Nanobody design against a Thermoactinomyces general stress protein

Target, the general stress protein: MIENRGQLEEVLAGYDRLLLFKHSTRCPVSAQAFDEFQRFLKNTDADRRVPAAVVHVIEQREVSDAVSERFGIRHESPQVMWIKDGKVCWHTSHSNITAEKIGQAVSEPR

Starting nanobody, numbered sequentially along the chain: QVQLQESGGGLVQAGGSLRLSCAASGNSISRYLIGWYRQAPGKEREFVAAIFRNGNTLYADSVKGRFTISRDNAKNTVYLQMNSLKPEDTAVYYCASRRLDYWGQGTQVTVSS

Co-folded model of the target and the binder:
Amino acid sequence: MIENRGQLEEVLAGYDRLLLFKHSTRCPVSAQAFDEFQRFLKNTDADRRVPAAVVHVIEQREVSDAVSERFGIRHESPQVMWIKDGKVCWHTSHSNITAEKIGQAVSEPR
Amino acid sequence: QVQLQESGGGLVQAGGSLRLSCAASGNSISRYLIGWYRQAPGKEREFVAAIFRNGNTLYADSVKGRFTISRDNAKNTVYLQMNSLKPEDTAVYYCASRRLDYWGQGTQVTVSS
Repeated sequence: MIENRGQLEEVLAGYDRLLLFKHSTRCPVSAQAFDEFQRFLKNTDADRRVPAAVVHVIEQREVSDAVSERFGIRHESPQVMWIKDGKVCWHTSHSNITAEKIGQAVSEPR
Repeated sequence: QVQLQESGGGLVQAGGSLRLSCAASGNSISRYLIGWYRQAPGKEREFVAAIFRNGNTLYADSVKGRFTISRDNAKNTVYLQMNSLKPEDTAVYYCASRRLDYWGQGTQVTVSS
């Protein structure tokens, strides 16, 4: 979990591929989407495993705002982003977040 | 295997400039996400700047607008141009490939007031 802007910078700079999830712990839609995100992570083969990070949009608002500011993508909660080489290549939100759609987005070559 | 060697550190007065070099051998530097990190005495190592394989860059807030990371593929080298240096920038600077968990030996930068 990312707790501050410094940790956000470290995570973004540390991985050339990153799956980032914005989570609202008080929202049933976010809880369902988070289950799908975790299902993707648990079912991914070791060779296809990708770094993943979570931002809690209420408790870590500064970090959530920083993500939107950096990438120029409207804040949504829940929201998932596939980030390659410092650029968001794909994102979706709310009920569109499924393990299958995440799997399709991250199925690019290494 | 890639190996990384930092150079270019030294003593400079506040407001001055330095350019650090991170020379790669053993493989093309353009195949890696390369980052600059720094560690001041008694502090944790912190992120400074990164350049991705596609050339995109990322900077820590504390150096944005003053530092520029760049890559010269012909020289197989990543640079960190540091302008408007402040005493707070004093640290050992490391270049690293985080994916390979490979860190250079570090180069000392000292900014005097």

All structures and effects described here were predicted, and none rests on a binding measurement.

The first step was Leu33Asn + Arg99Ser, and predicted binding was stronger. In CDR1, Leu33 had lain against target Gly14, Tyr15 and Asp16, whereas Asn33 hydrogen-bonded to target Asp16 and Asp85. An amide plausibly suited these acidic loops better than a hydrocarbon. The gain came even though CDR3 position 99 gave up its salt bridge to target Asp16 and CDR2 lost a few contacts. The pair became the current lead.

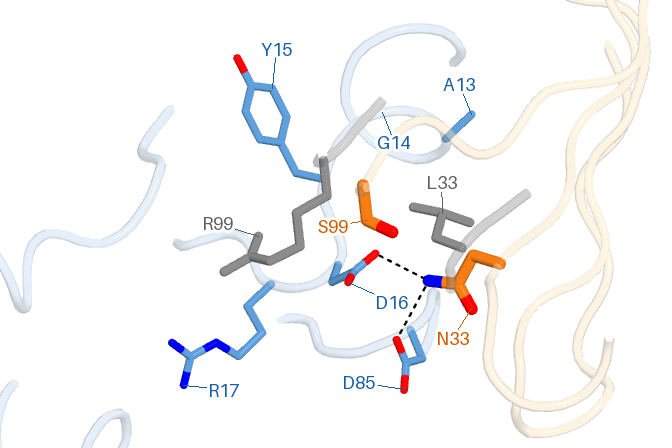
Leu33Asn + Arg99Ser near target Asp16 and Asp85, with old side chains gray, new ones orange and target residues blue. Throughout, dashed lines are the polar contacts of just the one model drawn; the text counts only contacts that most of the models share.

Ala50Phe + Asn56Ser + Leu58Phe, all in CDR2, gave much weaker predicted binding and were dropped. Ala50 had just grazed target Ala13, and Leu58 had nestled against target Glu9, Leu12, Ala13 and Arg70. Two rings may have crowded this helical surface, but the variant had no reliable pose in which to check.

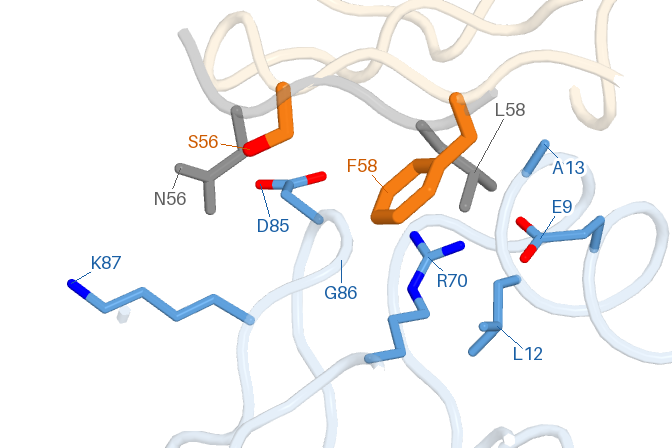
Leu58Phe + Asn56Ser with target Leu12, Ala13, Arg70 and Asp85.

Asn33Pro + Ser99Asn was predicted to impair binding severely, leaving the lead unchanged. No dependable complex emerged. Proline cannot donate the hydrogen bonds that Asn33 made to target Asp16 and Asp85, which seemed a likelier cause than the change at the lightly engaged Ser99.

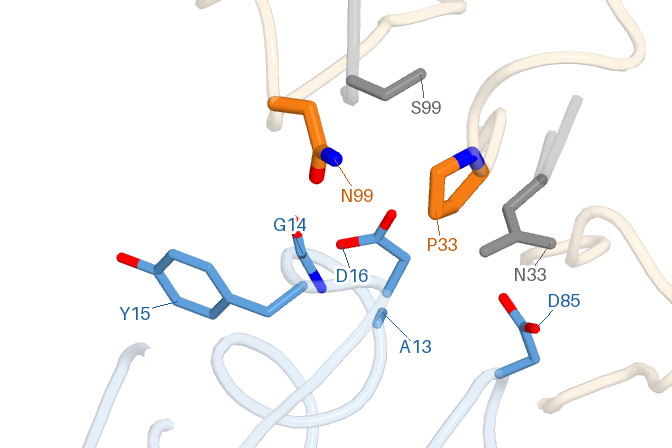
Asn33Pro + Ser99Asn beside target Asp16 and Asp85.

With Phe52Trp + Arg53Tyr + Ser99Asn, predicted binding was far weaker, and the swaps were discarded. In CDR2, Phe52 had rested on target Asp85 and Gly86, while Arg53 formed salt bridges with target Asp16 and Asp85. The new placement was uncertain, but tyrosine removed that positive charge, and tryptophan may have been too large.

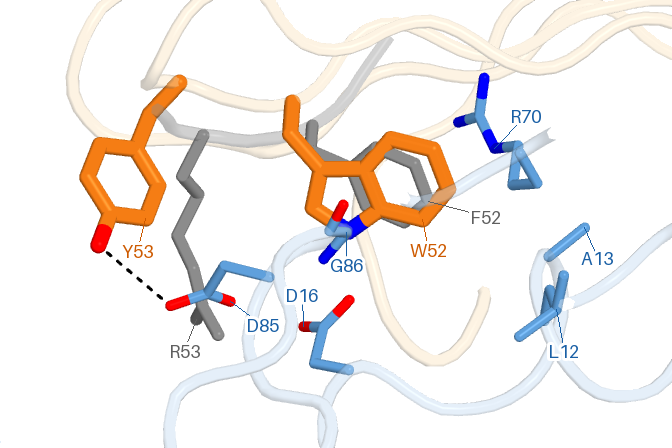
Phe52Trp + Arg53Tyr near target Asp16, Asp85 and Gly86.

Phe52Arg + Asn56Asp was predicted to bind much more weakly than the current lead and was set aside. The swaps replaced the ring on the target's Asp85–Gly86 loop with a flexible cation and put an acid near target Asp85. Lost packing or repulsion could explain the result, though no trustworthy pose was obtained.

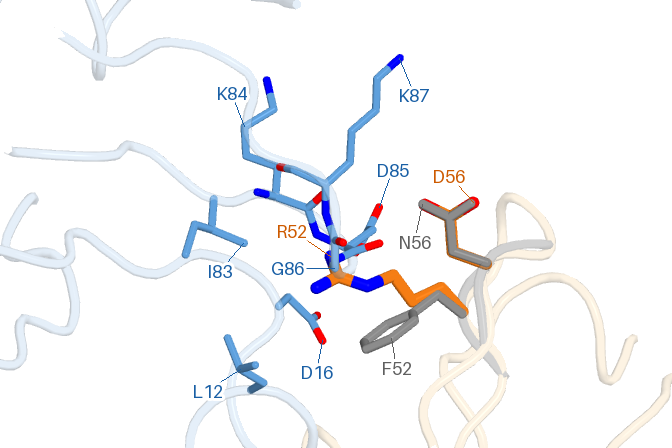
Phe52Arg + Asn56Asp overlaid on the earlier pose, with target Asp85, Gly86 and Lys87.

Leu58Tyr + Arg98Leu also weakened predicted binding greatly and was not kept. In the lead, Arg98 of CDR3 lay on target Gly14 and paired with target Glu10, a salt bridge that leucine cannot make. Tyrosine again put a ring in the spot Leu58 had filled. With no credible complex, the two effects could not be separated.

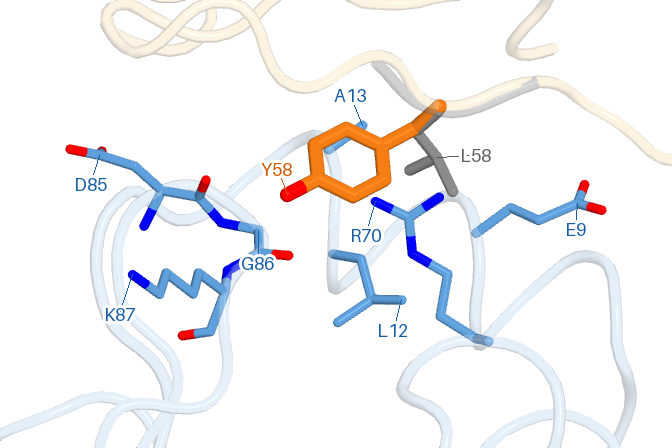
Leu58Tyr overlaid on the earlier pose, with target Glu9, Leu12, Ala13 and Arg70.

Ser28Pro + Asn56Gln was predicted to improve binding and became the current lead. Neither residue at CDR1 position 28 made a lasting target contact. Asn56 had brushed target Asp85, Gly86 and Lys87, and the longer Gln56 brushed target Arg70, Asp85 and Gly86. Binder Arg53 gained packing against target Asp85. These small changes did not clearly explain the gain, although proline may have stiffened CDR1.

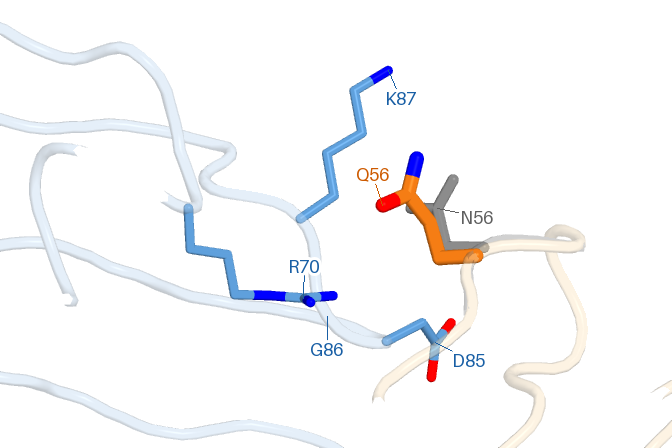
Asn56Gln with target Arg70, Asp85, Gly86 and Lys87.

After Gln56Ser + Leu58Asp + Arg98Leu, predicted binding was much weaker, so the lead stood. The binder could not be placed reliably. Asp58 would have brought a negative charge close to target Glu9 and the nonpolar Leu12 and Ala13, probably a poor exchange for leucine. The charge at binder position 98 was removed as well.

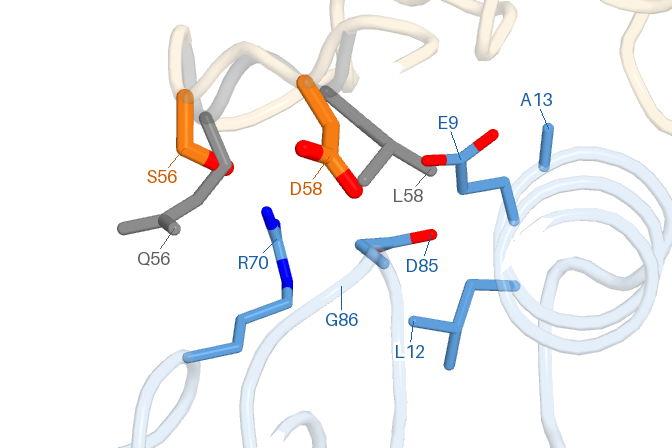
Leu58Asp + Gln56Ser overlaid on the earlier pose, with target Glu9, Leu12, Ala13 and Arg70.

Arg98Asp + Ser99His was predicted to impair binding heavily and went no further. Arg98 had lain on target Gly14, between the acidic Glu10 and Asp16, and Ser99 had only skimmed target Asp16. Reversing the charge there probably caused repulsion, though the geometry of the variant remained unresolved.

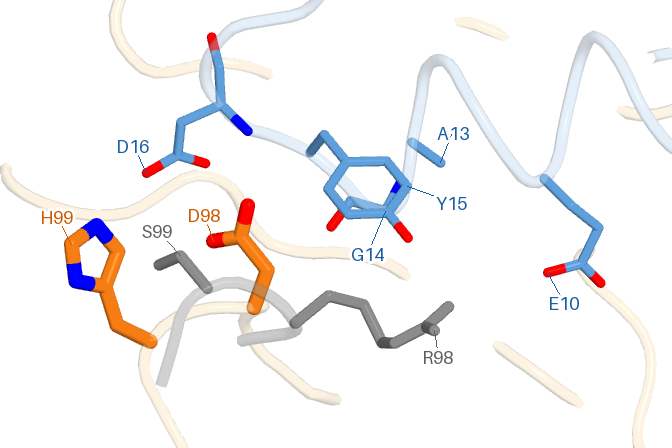
Arg98Asp + Ser99His overlaid on the earlier pose, with target Glu10, Gly14 and Asp16.

Thr57Glu + Ser99Arg left predicted binding about the same and was not adopted. CDR2 position 57 kept its hydrogen bond to target Arg70, which used the binder's backbone and so needed no particular side chain. Arg99 restored packing and a salt bridge with target Asp16, while binder Arg53 lost its packing on target Asp85. The changes may have offset each other.

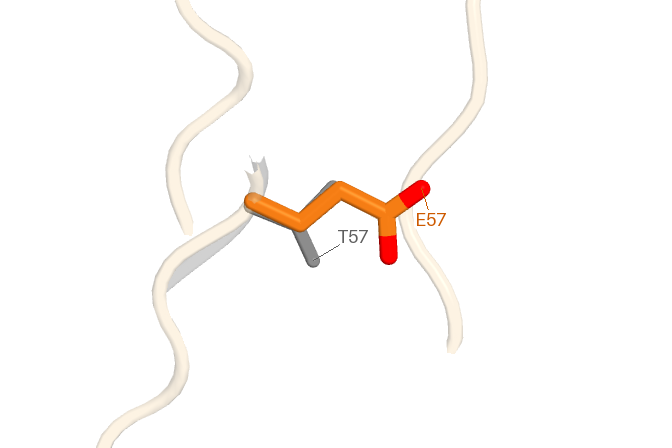
Thr57Glu, with no target residue near enough to be drawn.

For Thr57Ile + Leu58Ser, predicted binding was far weaker, and the lead was retained. Ser58 hydrogen-bonded to target Glu9 but gave up leucine's packing on target Leu12, Ala13 and Arg70. Binder Phe52 picked up contacts with target Leu12 and Ala13, yet position 57 lost its bond to target Arg70. Framework Phe47 lost a hydrogen bond to target Glu10, and framework Asp61 lost its links to target Arg5 and Glu9. Shrinking residue 58 may have unseated this whole side of the interface.

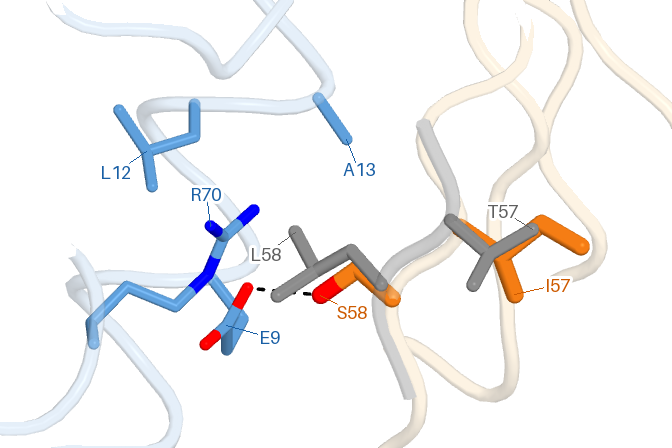
Leu58Ser + Thr57Ile with target Glu9, Leu12, Ala13 and Arg70.

Gln56Gly + Arg98Leu was predicted to bind far more weakly and was dropped. No convincing pose was found. Gln56 had made only glancing contacts, so suspicion fell on the loss of Arg98 from the acidic surroundings of target Gly14, although glycine could also have loosened CDR2.

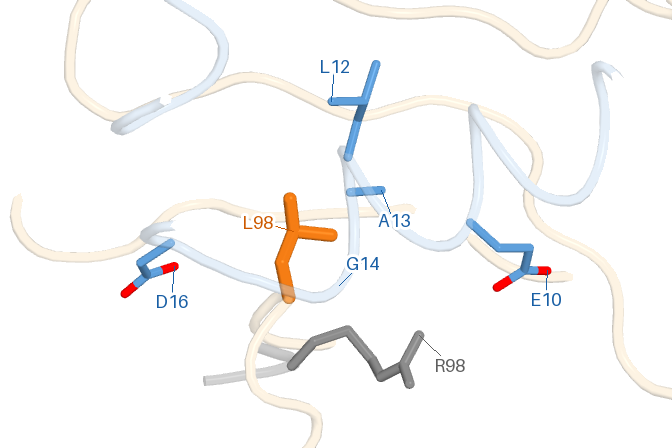
Arg98Leu overlaid on the earlier pose, with target Glu10, Gly14 and Asp16.

Thr57Ile + Arg98Lys + Leu100Lys was predicted to bind more tightly and became the current lead. Lys98 stayed on target Gly14 and formed a salt bridge with target Glu10. Leu100 had made no persistent contact, whereas Lys100 paired with target Asp16, so CDR3 now met an acid on either side of that glycine. This charge matching was a plausible source of the gain, though no swap was tested alone. Binder Phe52 added packing on target Leu12. Ile57 kept the backbone bond to target Arg70, suggesting that Leu58Ser had been the main problem in the earlier Ile57 variant.

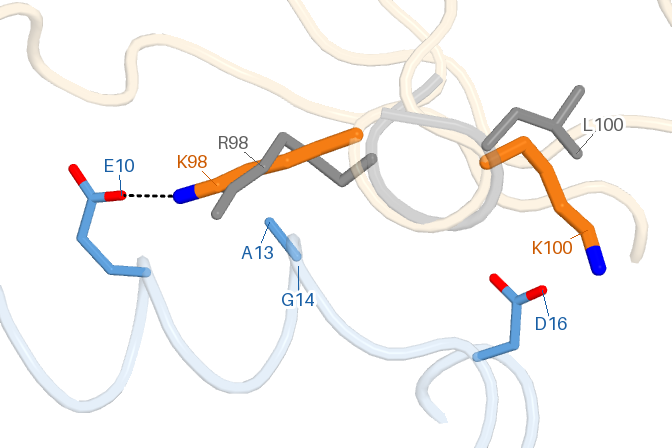
Arg98Lys + Leu100Lys with target Glu10, Gly14 and Asp16.

Phe52Leu + Ser99Val made predicted binding much weaker and was not carried forward. In the lead, Phe52 spanned target Leu12, Asp85 and Gly86, and Ser99 now hydrogen-bonded to target Asp16. Leucine offers less flat surface and valine has no hydroxyl, so both contacts may have suffered, but the modelled complex was too uncertain to tell.

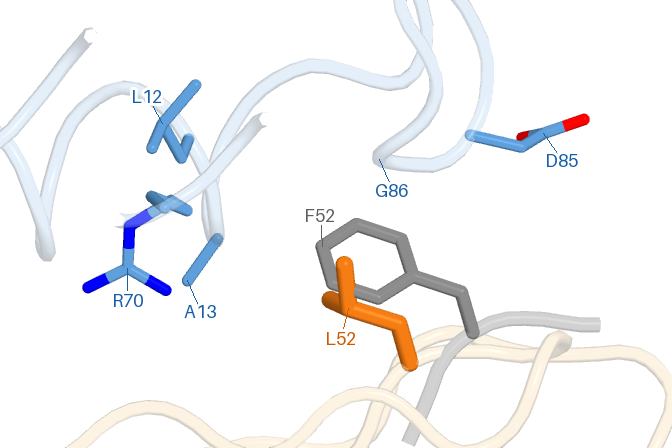
Phe52Leu with target Leu12, Asp85 and Gly86.

Ile57Thr + Lys98Leu was predicted to impair binding sharply, and the lead stayed. The binder had no well-defined placement. Since threonine had served at position 57 in earlier leads, the likelier cause was the loss of the salt bridge from Lys98 to target Glu10.

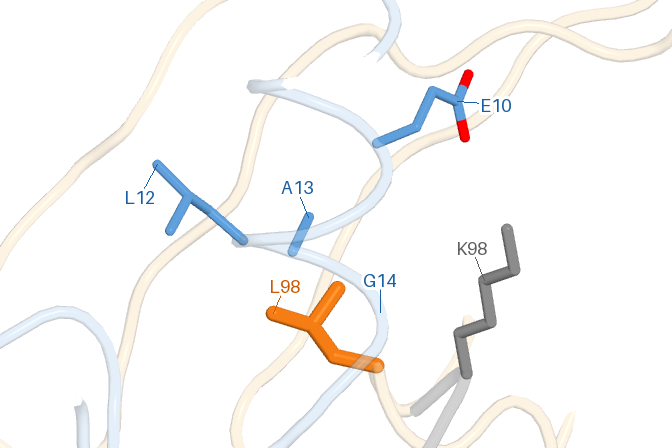
Lys98Leu overlaid on the earlier pose, with target Glu10, Ala13 and Gly14.

Ala50Asp + Arg53Trp gave far weaker predicted binding and was discarded. Tryptophan could not replace the salt bridges from Arg53 to target Asp16 and Asp85, and Asp50 would have put a charge next to the methyl group of target Ala13. Either might explain why no reliable pose emerged.

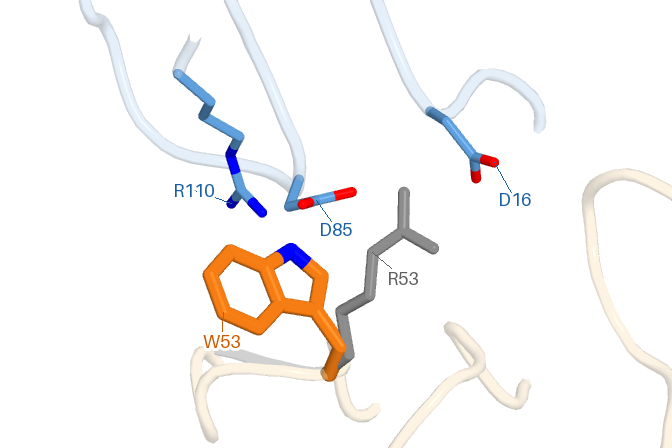
Arg53Trp overlaid on the earlier pose, with target Asp16, Asp85 and Arg110.

With Arg53His + Ile57Gly + Lys98Leu, predicted binding was again much weaker, and the swaps were not kept. Histidine is shorter than arginine and mostly neutral, so the variant probably lost charge pairing with target Asp16 and Asp85 as well as Glu10. Glycine may also have relaxed the backbone that bonded to target Arg70. No dependable structure was available to confirm this.

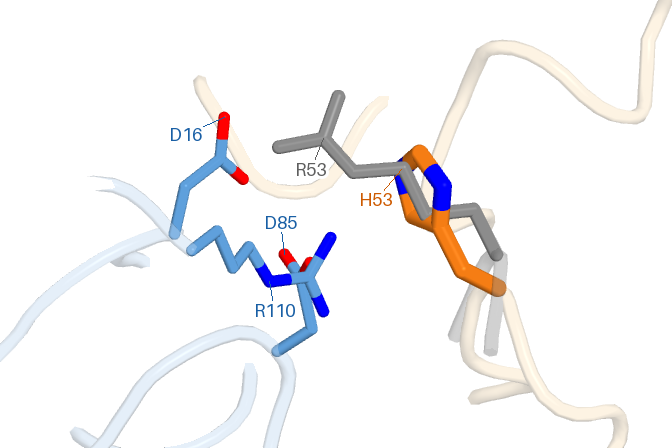
Arg53His overlaid on the earlier pose, with target Asp16, Asp85 and Arg110.

Phe52Asp + Asn54Asp was predicted to bind far more weakly and was set aside. Phe52 had covered target Leu12, Asp85 and Gly86, and its CDR2 neighbor Asn54 had hydrogen-bonded to the backbone of target Asp85. The variant's pose was undetermined, but two carboxylates facing that acidic loop would be expected to repel it.

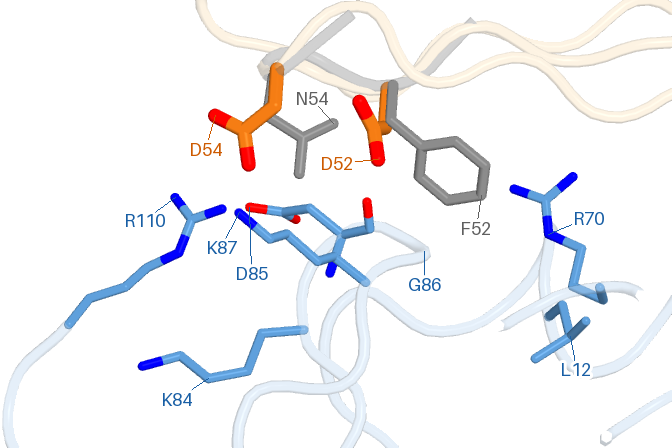
Phe52Asp + Asn54Asp overlaid on the earlier pose, with target Leu12, Asp85 and Gly86.

The best design overall carried Ser28Pro + Leu33Asn + Asn56Gln + Thr57Ile + Arg98Lys + Arg99Ser + Leu100Lys. Its predicted binding was much stronger than that of the starting nanobody, with moderate confidence in the modelled interface.

Final nanobody: QVQLQESGGGLVQAGGSLRLSCAASGNPISRYNIGWYRQAPGKEREFVAAIFRNGQILYADSVKGRFTISRDNAKNTVYLQMNSLKPEDTAVYYCASKSKDYWGQGTQVTVSS

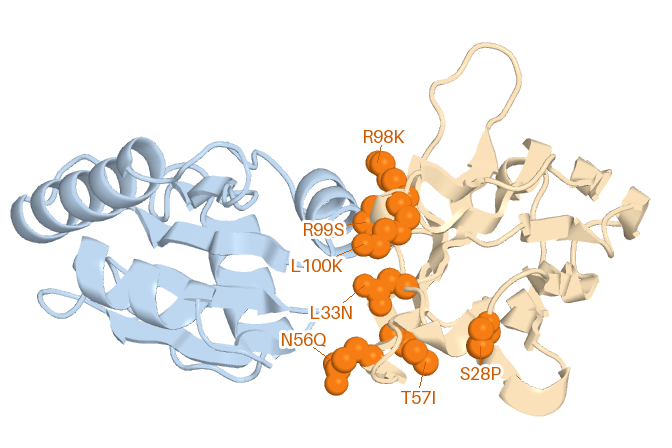
The whole final complex, with the target pale blue, the binder pale orange and side chains that differ from the start as orange spheres.

The predictions favored a binder that met the target's acids with positive charges and hydrogen-bond donors. Binder Asn33 and Arg53 each engaged target Asp16 and Asp85, Ser99 and Lys100 added bonds to target Asp16, and Asn54 held the backbone of target Asp85. Binder position 98, near target Glu10 and Gly14, appeared to need lysine or arginine.

They also favored well-fitted nonpolar side chains on the binder: leucine at 58 against target Leu12, Ala13 and Arg70, and phenylalanine at 52 between target Leu12 and the Asp85–Gly86 loop. Framework Phe47 on target Glu9, Glu10 and Ala13, and Asp61 paired with target Arg5, also contributed contacts but were never varied. Binder position 57 bonded through its backbone and accepted threonine, glutamate or isoleucine.

The predictions disfavored placing acids opposite the target's acidic residues, removing the binder's positive charge at 53 or 98, and replacing its Ala50, Phe52 or Leu58 with any of the alternatives tried. Because every step combined swaps, these preferences remained inferences about the individual positions.